Side-chain replacements in a nanobody directed at a HIT family protein

A lysine in the loop just beyond a short strand was the landmark of the site on the target, a HIT family protein. In the starting model, the nanobody's CDR2 gathered around this lysine and ran along the strand, next to a helical surface. The structures and binding outcomes described here, however plausible, were all computed rather than measured.

Target sequence: MGQLPRGPGHLNIVPKRHVESYIDLTTHENTELHTLSIQASRVLADRFHPDGYTIGINEGRAAGRTIDHLHLHLIPRHQGDVPDPRGGIRHVLPGPSPDKWLS

Starting nanobody: QVQLVESGGGLVQAGDSLRLSCAASGLNIELDTQGWFRQAPGREREFVASIAGKFVFDYGTDSVKGRFAISRDNAKNTMYLQMNSLKPEDTAVYYCAAADSSSGSFKFQYWGQGTQVTVSS

This is the structural model for those sequences.
């Protein structure tokens, strides 16, 4: 595993079969992954009491994948864990910040 | 009645590997989710990894950094935890746990008695 975790309670959900891309999951695997991510989120809620979640997949090297095996990241979020969480996943690419937009 | 029995614990040196086993036996109950937890002295029990269906769940925290791997041999009805590059902070009682097909929420209903892992520096 070459993945670096993000904060307490960060879970990886990983297929047992070697699969690099989520588009190569079978229909059954896709349905199961969705169900399991929901169930895992409920477990994290009981354990860590997060205020929200960031959920995602780094698909391909351009998106930051370092291991060629599918990882779904489930990251519990807490109020104040970053200074300005607005935009969320969109900030993986550079763009105008809300503060710069207003200045 | 479902019984879970852990084995494979012991005293090892930092850097060593251990494989824990969890043998399941009991009445006709289908186990949907199985997992490993650990509890160090004076600390709360913490999740280590689990396996459900075709997927594995583990913490993405720096503490394990890909050193631990869960697997299952369905023919032997046995789950394993491979622990590599062990560190003194991995010292804990390791528990296996299981949830039957009716749980639906990773509510682990069955627990083993635990196996001690001690890692000396």
């Amino acid at each position: 595993m070459g993945q670096l975790p993000r904060g307490p309670g960060h879970l990886n959900i990983v297929p047992k079969r070697h699969v690099e891309s989520y588009i190569d999951l079978t229909t059954h695997e896709n349905t199961e992954l969705h169900t399991l991510s929901i169930q895992a989120s409920r477990v994290l809620a009981d354990r860590f009491h997060p205020d929200g979640y960031t959920i995602g997949i780094n698909e391909g090297r351009a998106a930051g994948r370092t291991i060629d095996h599918l990882h779904l990241h489930l990251i519990p979020r807490h109020q104040g864990d970053v200074p300005d969480p607005r935009g969320g996943i969109r900030h993986v690419l550079p763009g105008p910040s809300p503060d710069k937009w207003l200045s | 009645q479902v019984q879970l029995v852990e084995s494979g614990g012991g005293l090892v040196q930092a850097g060593d590997s251990l494989r824990l086993s969890c043998a399941a036996s009991g009445l006709n109950i289908e186990l949907d989710t199985q997992g490993w937890f650990r509890q160090a002295p004076g600390r709360e029990r913490e999740f280590v990894a689990s396996i459900a269906g075709k997927f594995v769940f583990d913490y993405g925290t720096d503490s394990v950094k890909g050193r631990f791997a869960i697997s299952r041999d369905n023919a032997k009805n046995t789950m394993y935890l491979q622990m590599n590059s062990l560190k003194p902070e991995d010292t804990a009682v390791y528990y296996c746990a299981a949830a039957d097909s009716s749980s639906g929420s990773f509510k682990f209903q069955y627990w083993g008695q635990g196996t001690q892992v001690t890692v000396s520096s």

Numbering is sequential along each chain and follows no antibody scheme. Each step altered the parent sequence, meaning the best binder up to that point.

(1) G104->T replaced a CDR3 glycine that had no lasting contact with the target. The variant's predicted grip was looser than before, and it was set aside. Threonine made no steady contact either, so the contacts did not explain the loss.

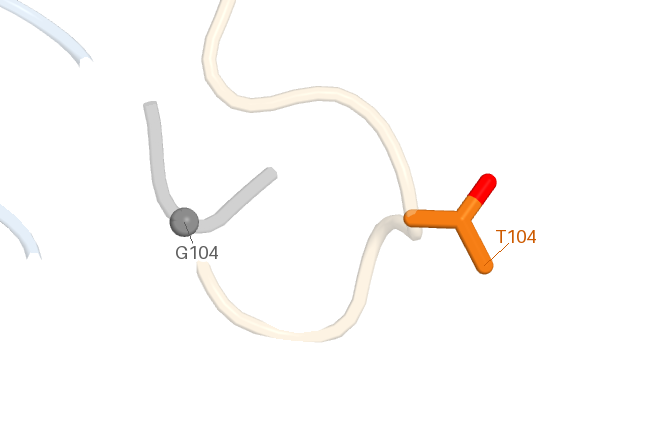
G104->T, with the old binder laid onto the new pose and no target residue near enough to draw (close-ups show old side chains in gray, new ones in orange and target residues in blue). Each close-up shows one of several predicted models, with close polar atoms joined by dashes; the description keeps to bonds found in a majority of the models.

(2) K54->L replaced a CDR2 lysine that lay against target E29 and formed backbone hydrogen bonds with target K16 and E32. This binder was predicted to outperform the parent sequence and took its place. Leucine kept those interactions and added packing against target H28 and E32. Despite the nearby glutamates, nonpolar coverage of the helix apparently mattered more than a positive charge.

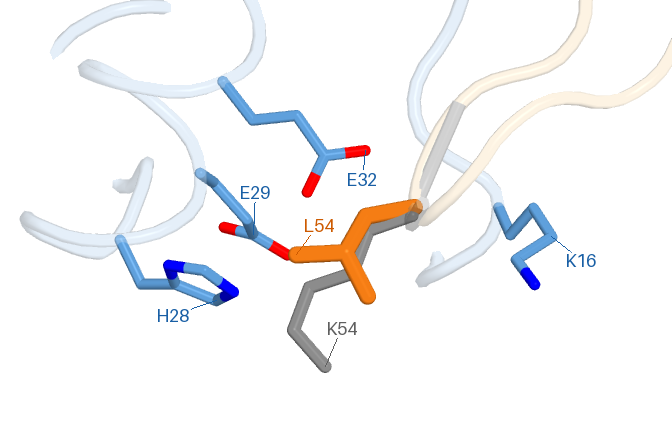
K54->L with target K16, H28, E29 and E32.

(3) F57->M, S101->T and F106->G were made together. Binder F57 had touched target I13 and L36, S101 had no steady partner, and F106 had covered target Q39, A40 and V43. Predicted binding improved, and all three were carried forward. The pose shifted, with M57 meeting target I13, Q39 and A40, the G106 backbone bonding to Q39, and T101 remaining free. Flexible methionine may have fitted better between strand and helix, though this step did not isolate it.

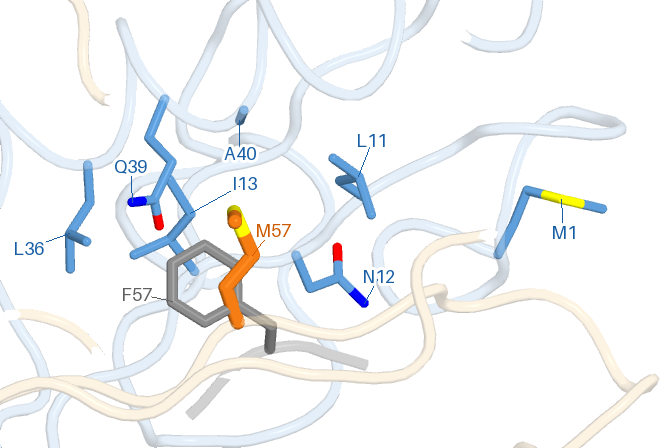
F57->M with target residues including I13, L36, Q39 and A40.

(4) L54->M replaced the leucine resting on target H28, E29 and E32. The change was binding-neutral in the model, and leucine stayed. Methionine reproduced the same contacts, suggesting that either sizeable nonpolar side chain could cover this patch.

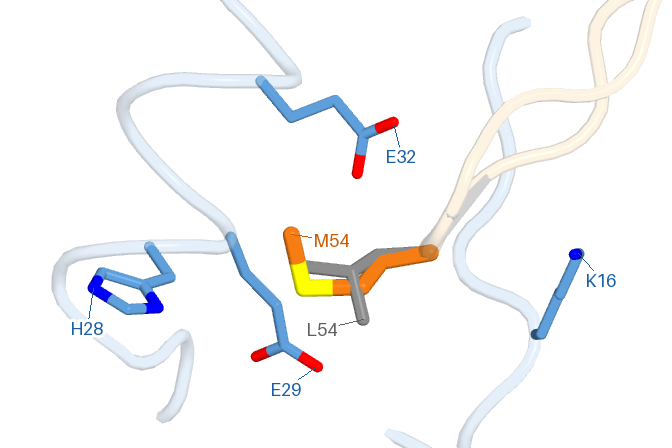
L54->M with target K16, H28, E29 and E32.

(5) L54->V, D58->T and Y59->V altered that same leucine, an aspartate whose backbone paired with target N12, and a tyrosine touching target G9, L11 and F48. The computed verdict was strongly detrimental, and none was kept. The backbone pairing survived, but V54 packed only against target E29 and V59 only against target L11. The shorter side chains probably left surface uncovered, although their separate effects were unresolved.

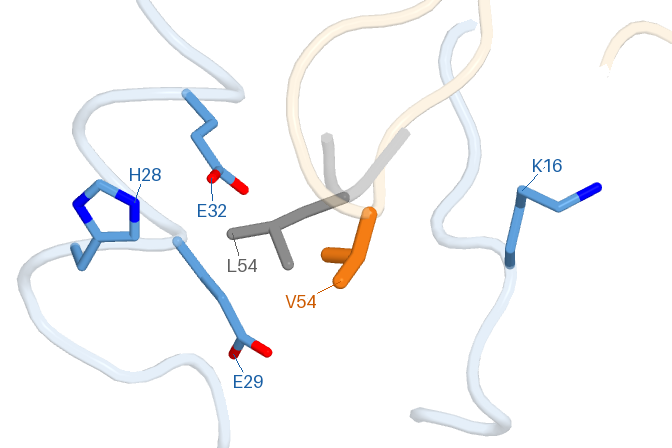
L54->V with target K16, H28, E29 and E32.

(6) D58->V changed only the aspartate paired with target N12. With valine swapped in, the nanobody was predicted to bind more strongly and became the parent sequence. The backbone bond persisted, and binder E44 gained a salt bridge to target R47. Removing the charge or favoring a strand conformation may have helped, but the local contacts offered no explanation.

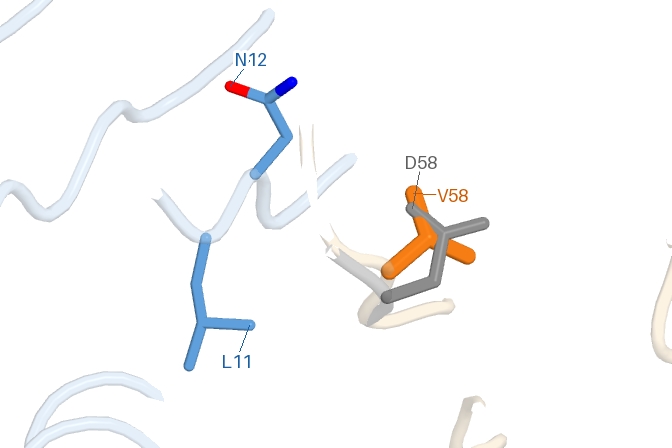
D58->V with target L11 and N12.

(7) V56->I, A99->V and K107->R came together. Binder V56 had paired with the backbone of target V14 and leaned on K16, while A99 and K107 had only grazed target Q39 and R42, respectively. The modelled grip was tighter than before, and all three were retained. I56 added packing against target V14, V99 settled against Q39, and R107 formed a salt bridge with target D46 while lying against the like-charged R42. Any of these additions could have contributed.

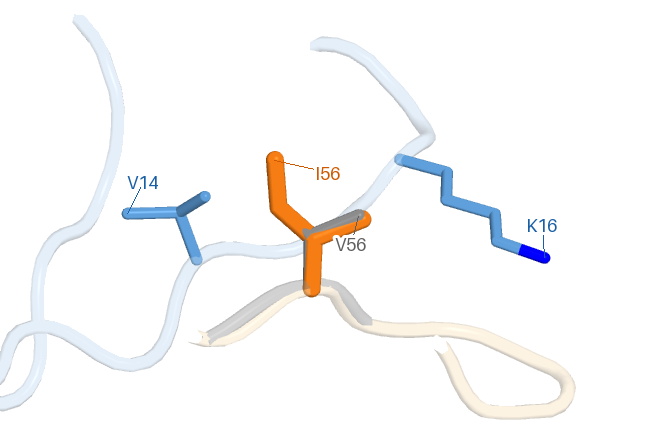
V56->I with target V14 and K16.

(8) T33->Q, I51->Y and G53->D altered a CDR1 threonine that touched and hydrogen-bonded to target Q39, an isoleucine against target K16, and a glycine whose backbone bonded to target K16 and E32. This binder was predicted to underperform the parent sequence and was dropped. Y51 still met the lysine, but Q33 kept only its hydrogen bond. D53 lost the bond to target E32 and placed a negative charge beside it, a plausible source of repulsion.

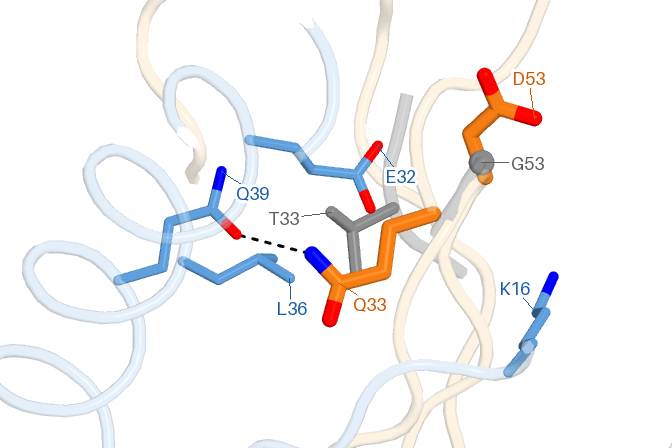
G53->D and T33->Q with target K16, E32, L36 and Q39.

(9) M57->F restored the original residue where methionine now touched target L11, I13 and A40. Predicted binding deteriorated sharply, so methionine stayed. The ring reached target L36 in place of L11, and binder A52 and F55 lost backbone bonds to target K16 and E32. The rigid ring probably disturbed the seating of CDR2, which suggested that methionine had contributed in step 3.

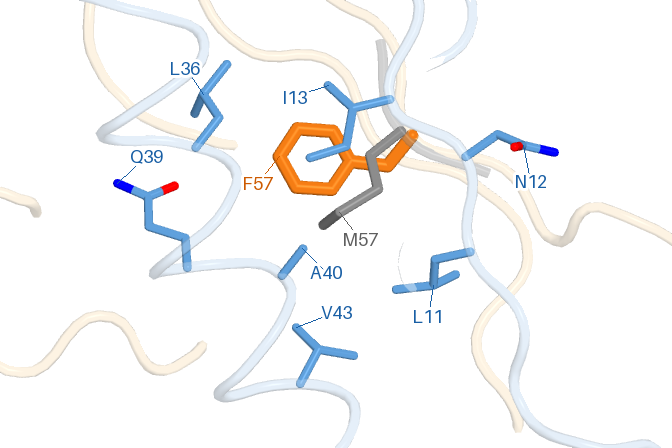
M57->F with target residues including L11, I13, L36 and A40.

(10) F55->I replaced a CDR2 ring lodged between target I13, V14 and P15 on the strand and E29, E32, L33 and L36 on the helix. It was a large loss for predicted binding and was not adopted. Isoleucine held the helix and P15 but no longer reached I13 or V14, apparently being too small to span the pocket.

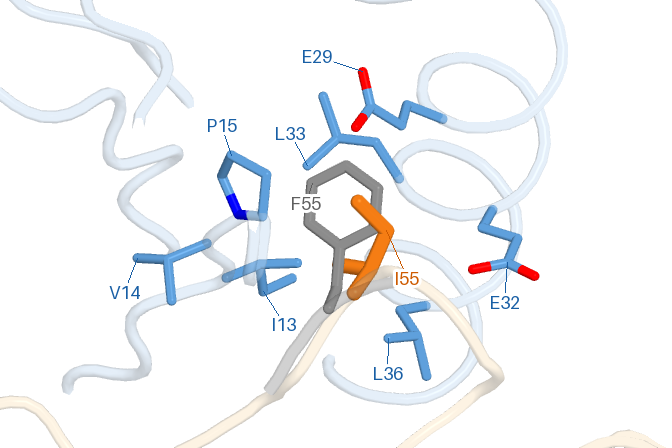
F55->I with target I13, V14, P15, E29, E32, L33 and L36.

(11) V58->Q replaced the valine whose backbone paired with target N12. The computed effect was inconsequential, and valine remained. Glutamine preserved the pairing, implying that the position required neither a branched nor a nonpolar side chain.

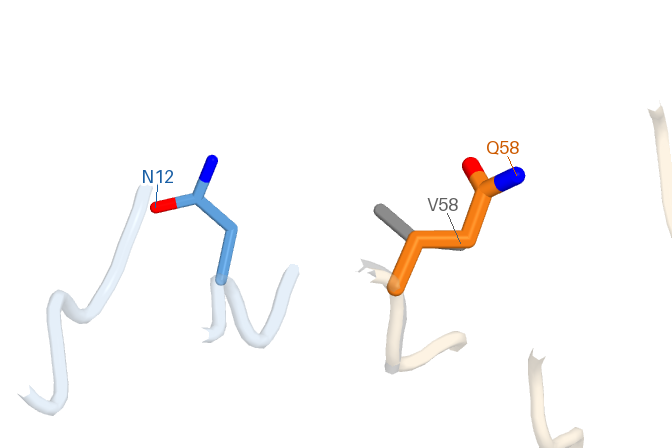
V58->Q with target N12.

(12) F55->G removed the ring between the target's strand and helix. With glycine there, the nanobody ended up a far weaker binder in the prediction and was discarded. No reliable pose emerged, consistent with the ring anchoring the interface.

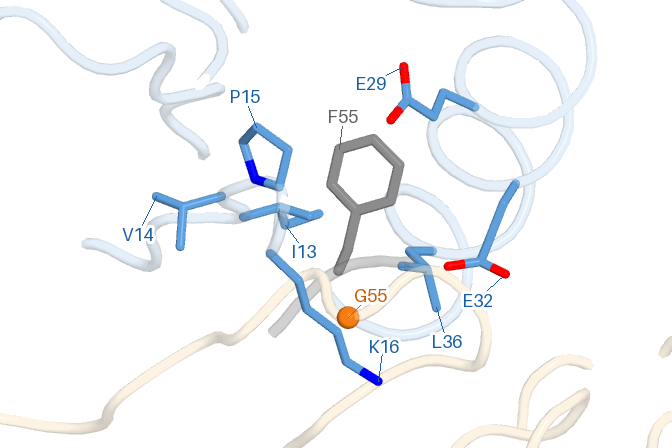
F55->G, laid onto the earlier design's pose, with target residues including I13, V14, P15, E32 and L36.

(13) G53->I, L54->N and G106->E were combined. Binder G53 and L54 had bonded to target K16 and E32, with the leucine also covering the helix, while G106 had brushed target Q39 and R42. The predicted grip was much looser, and the parent sequence stood. E106 gained a salt bridge with target R42, but I53 and N54 lost their backbone bonds and touched only target E32. Disruption of this part of CDR2 probably outweighed the new charge pair.

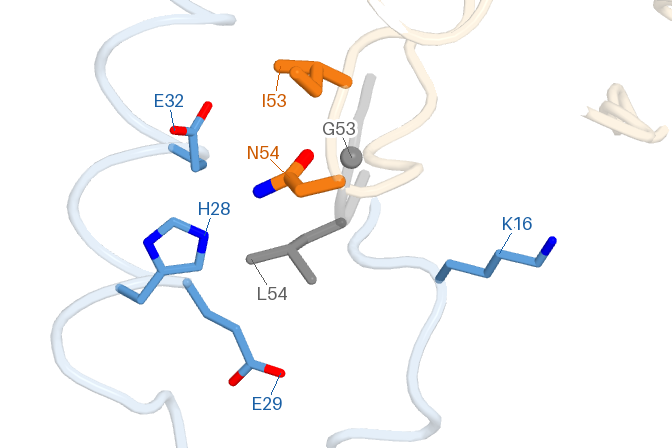
L54->N and G53->I with target K16, H28, E29 and E32.

(14) G53->S, F55->G and V58->A altered the glycine bonded to target K16 and E32, the pocket-filling ring, and the valine paired with target N12. This binder fell far short of the parent sequence in predicted binding and was set aside. It could not be placed on the target with confidence. Given step 12, losing the ring was probably sufficient.

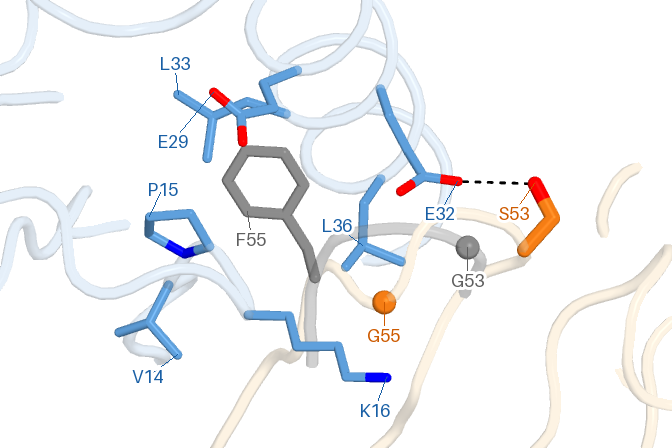
F55->G and G53->S with target residues including V14, K16, E32 and L36.

(15) V99->Y enlarged the CDR3 residue resting against target Q39. Modelled binding deteriorated greatly, and valine was kept. Tyrosine still touched Q39, so the contacts did not account for the result, though its bulk may have been hard to accommodate.

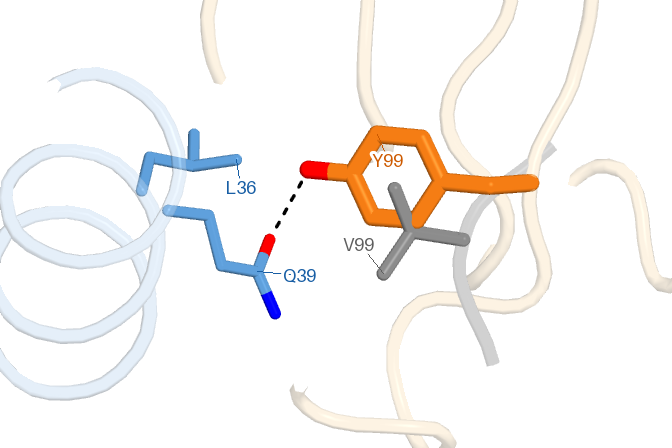
V99->Y with target L36 and Q39.

(16) V58->A by itself shortened the residue paired with target N12. It was a heavy loss for predicted binding and was not carried forward. The backbone bond remained, while binder V99 lost contact with target Q39. Since glutamine had been tolerated, alanine may have been too small to support the binder's local structure.

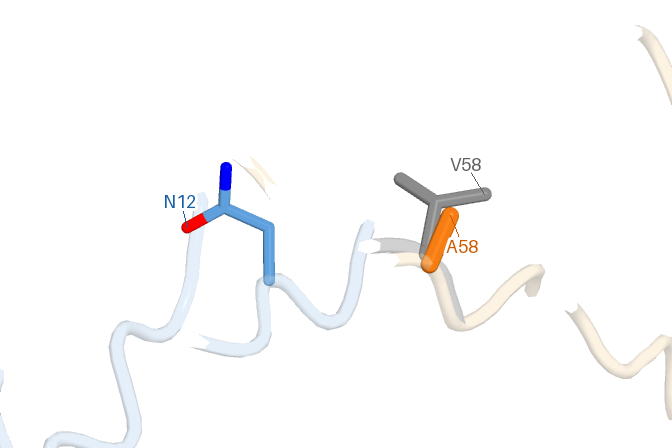
V58->A with target N12.

(17) I51->L, L54->G and T101->K changed the isoleucine against target K16, the leucine on target H28, E29 and E32, and a threonine with no steady partner. The computed verdict was severely detrimental, and all were dropped. L51 scarcely reached the lysine, K101 found no partner, and G54 kept its backbone bonds but lost its packing. Uncovering the helix was a likely contributor, as in step 5.

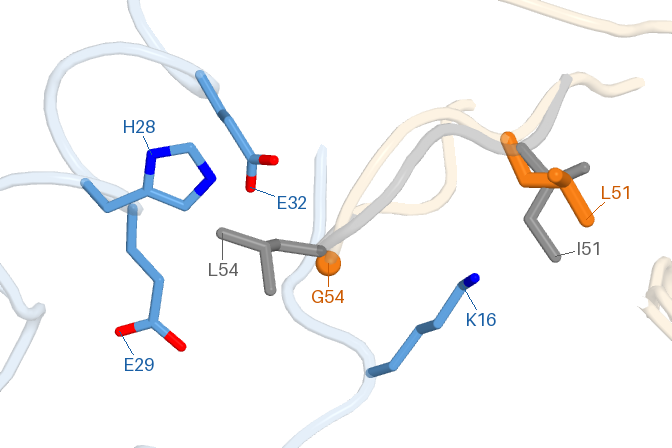
L54->G and I51->L with target K16, H28, E29 and E32.

(18) I56->F, V99->S and T101->P altered the isoleucine against target V14 and K16, the valine against target Q39, and the same free threonine. With these swapped in, the nanobody was expected to bind more weakly, and the parent sequence was retained. F56 held target V14 but lost K16, S99 only skimmed Q39, and P101 made no steady contact. Reduced packing at either site could have been responsible.

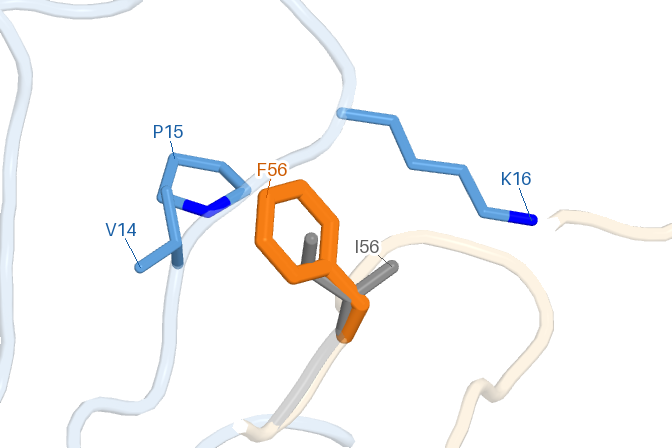
I56->F with target V14, P15 and K16.

The best design overall arose in step 7 and was predicted to bind far better than the starting nanobody, with a confidently modelled interface. It carried K54->L, V56->I, F57->M, D58->V, A99->V, S101->T, F106->G and K107->R.

Final nanobody: QVQLVESGGGLVQAGDSLRLSCAASGLNIELDTQGWFRQAPGREREFVASIAGLFIMVYGTDSVKGRFAISRDNAKNTMYLQMNSLKPEDTAVYYCAAVDTSSGSGRFQYWGQGTQVTVSS

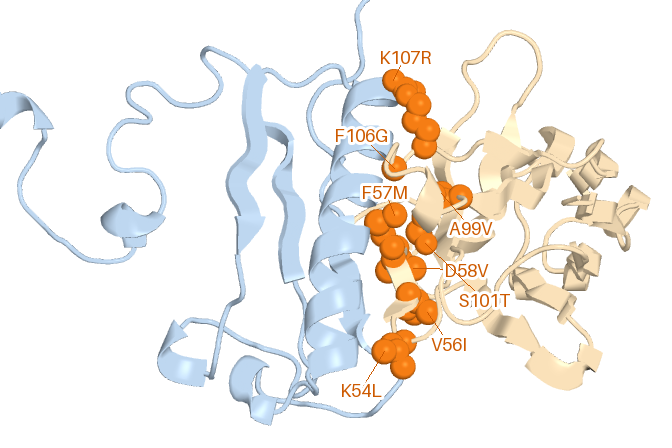
The final complex, with the target in pale blue, the binder in pale orange and the side chains that differ from the start as orange spheres.

The predictions favored a binder whose backbone at positions 54, 56, 58 and 60 paired with target K16, V14, N12 and H10. Along that stretch of the binder, they preferred phenylalanine at 55 to fill the pocket between strand and helix, leucine or methionine at 54 to cover the helix, flexible methionine at 57, and valine or glutamine over aspartate at 58. Binder I56, V99 and R107 were favored as a group, the last two reaching target Q39 and D46. Support for keeping binder I51, G53 and Y59 came only from combined replacements. The predictions argued most clearly against shrinking F55, or placing phenylalanine at 57, alanine at 58 or tyrosine at 99. They also disfavored threonine at 104 and, less certainly, short side chains at 54 or a negative charge beside target E32.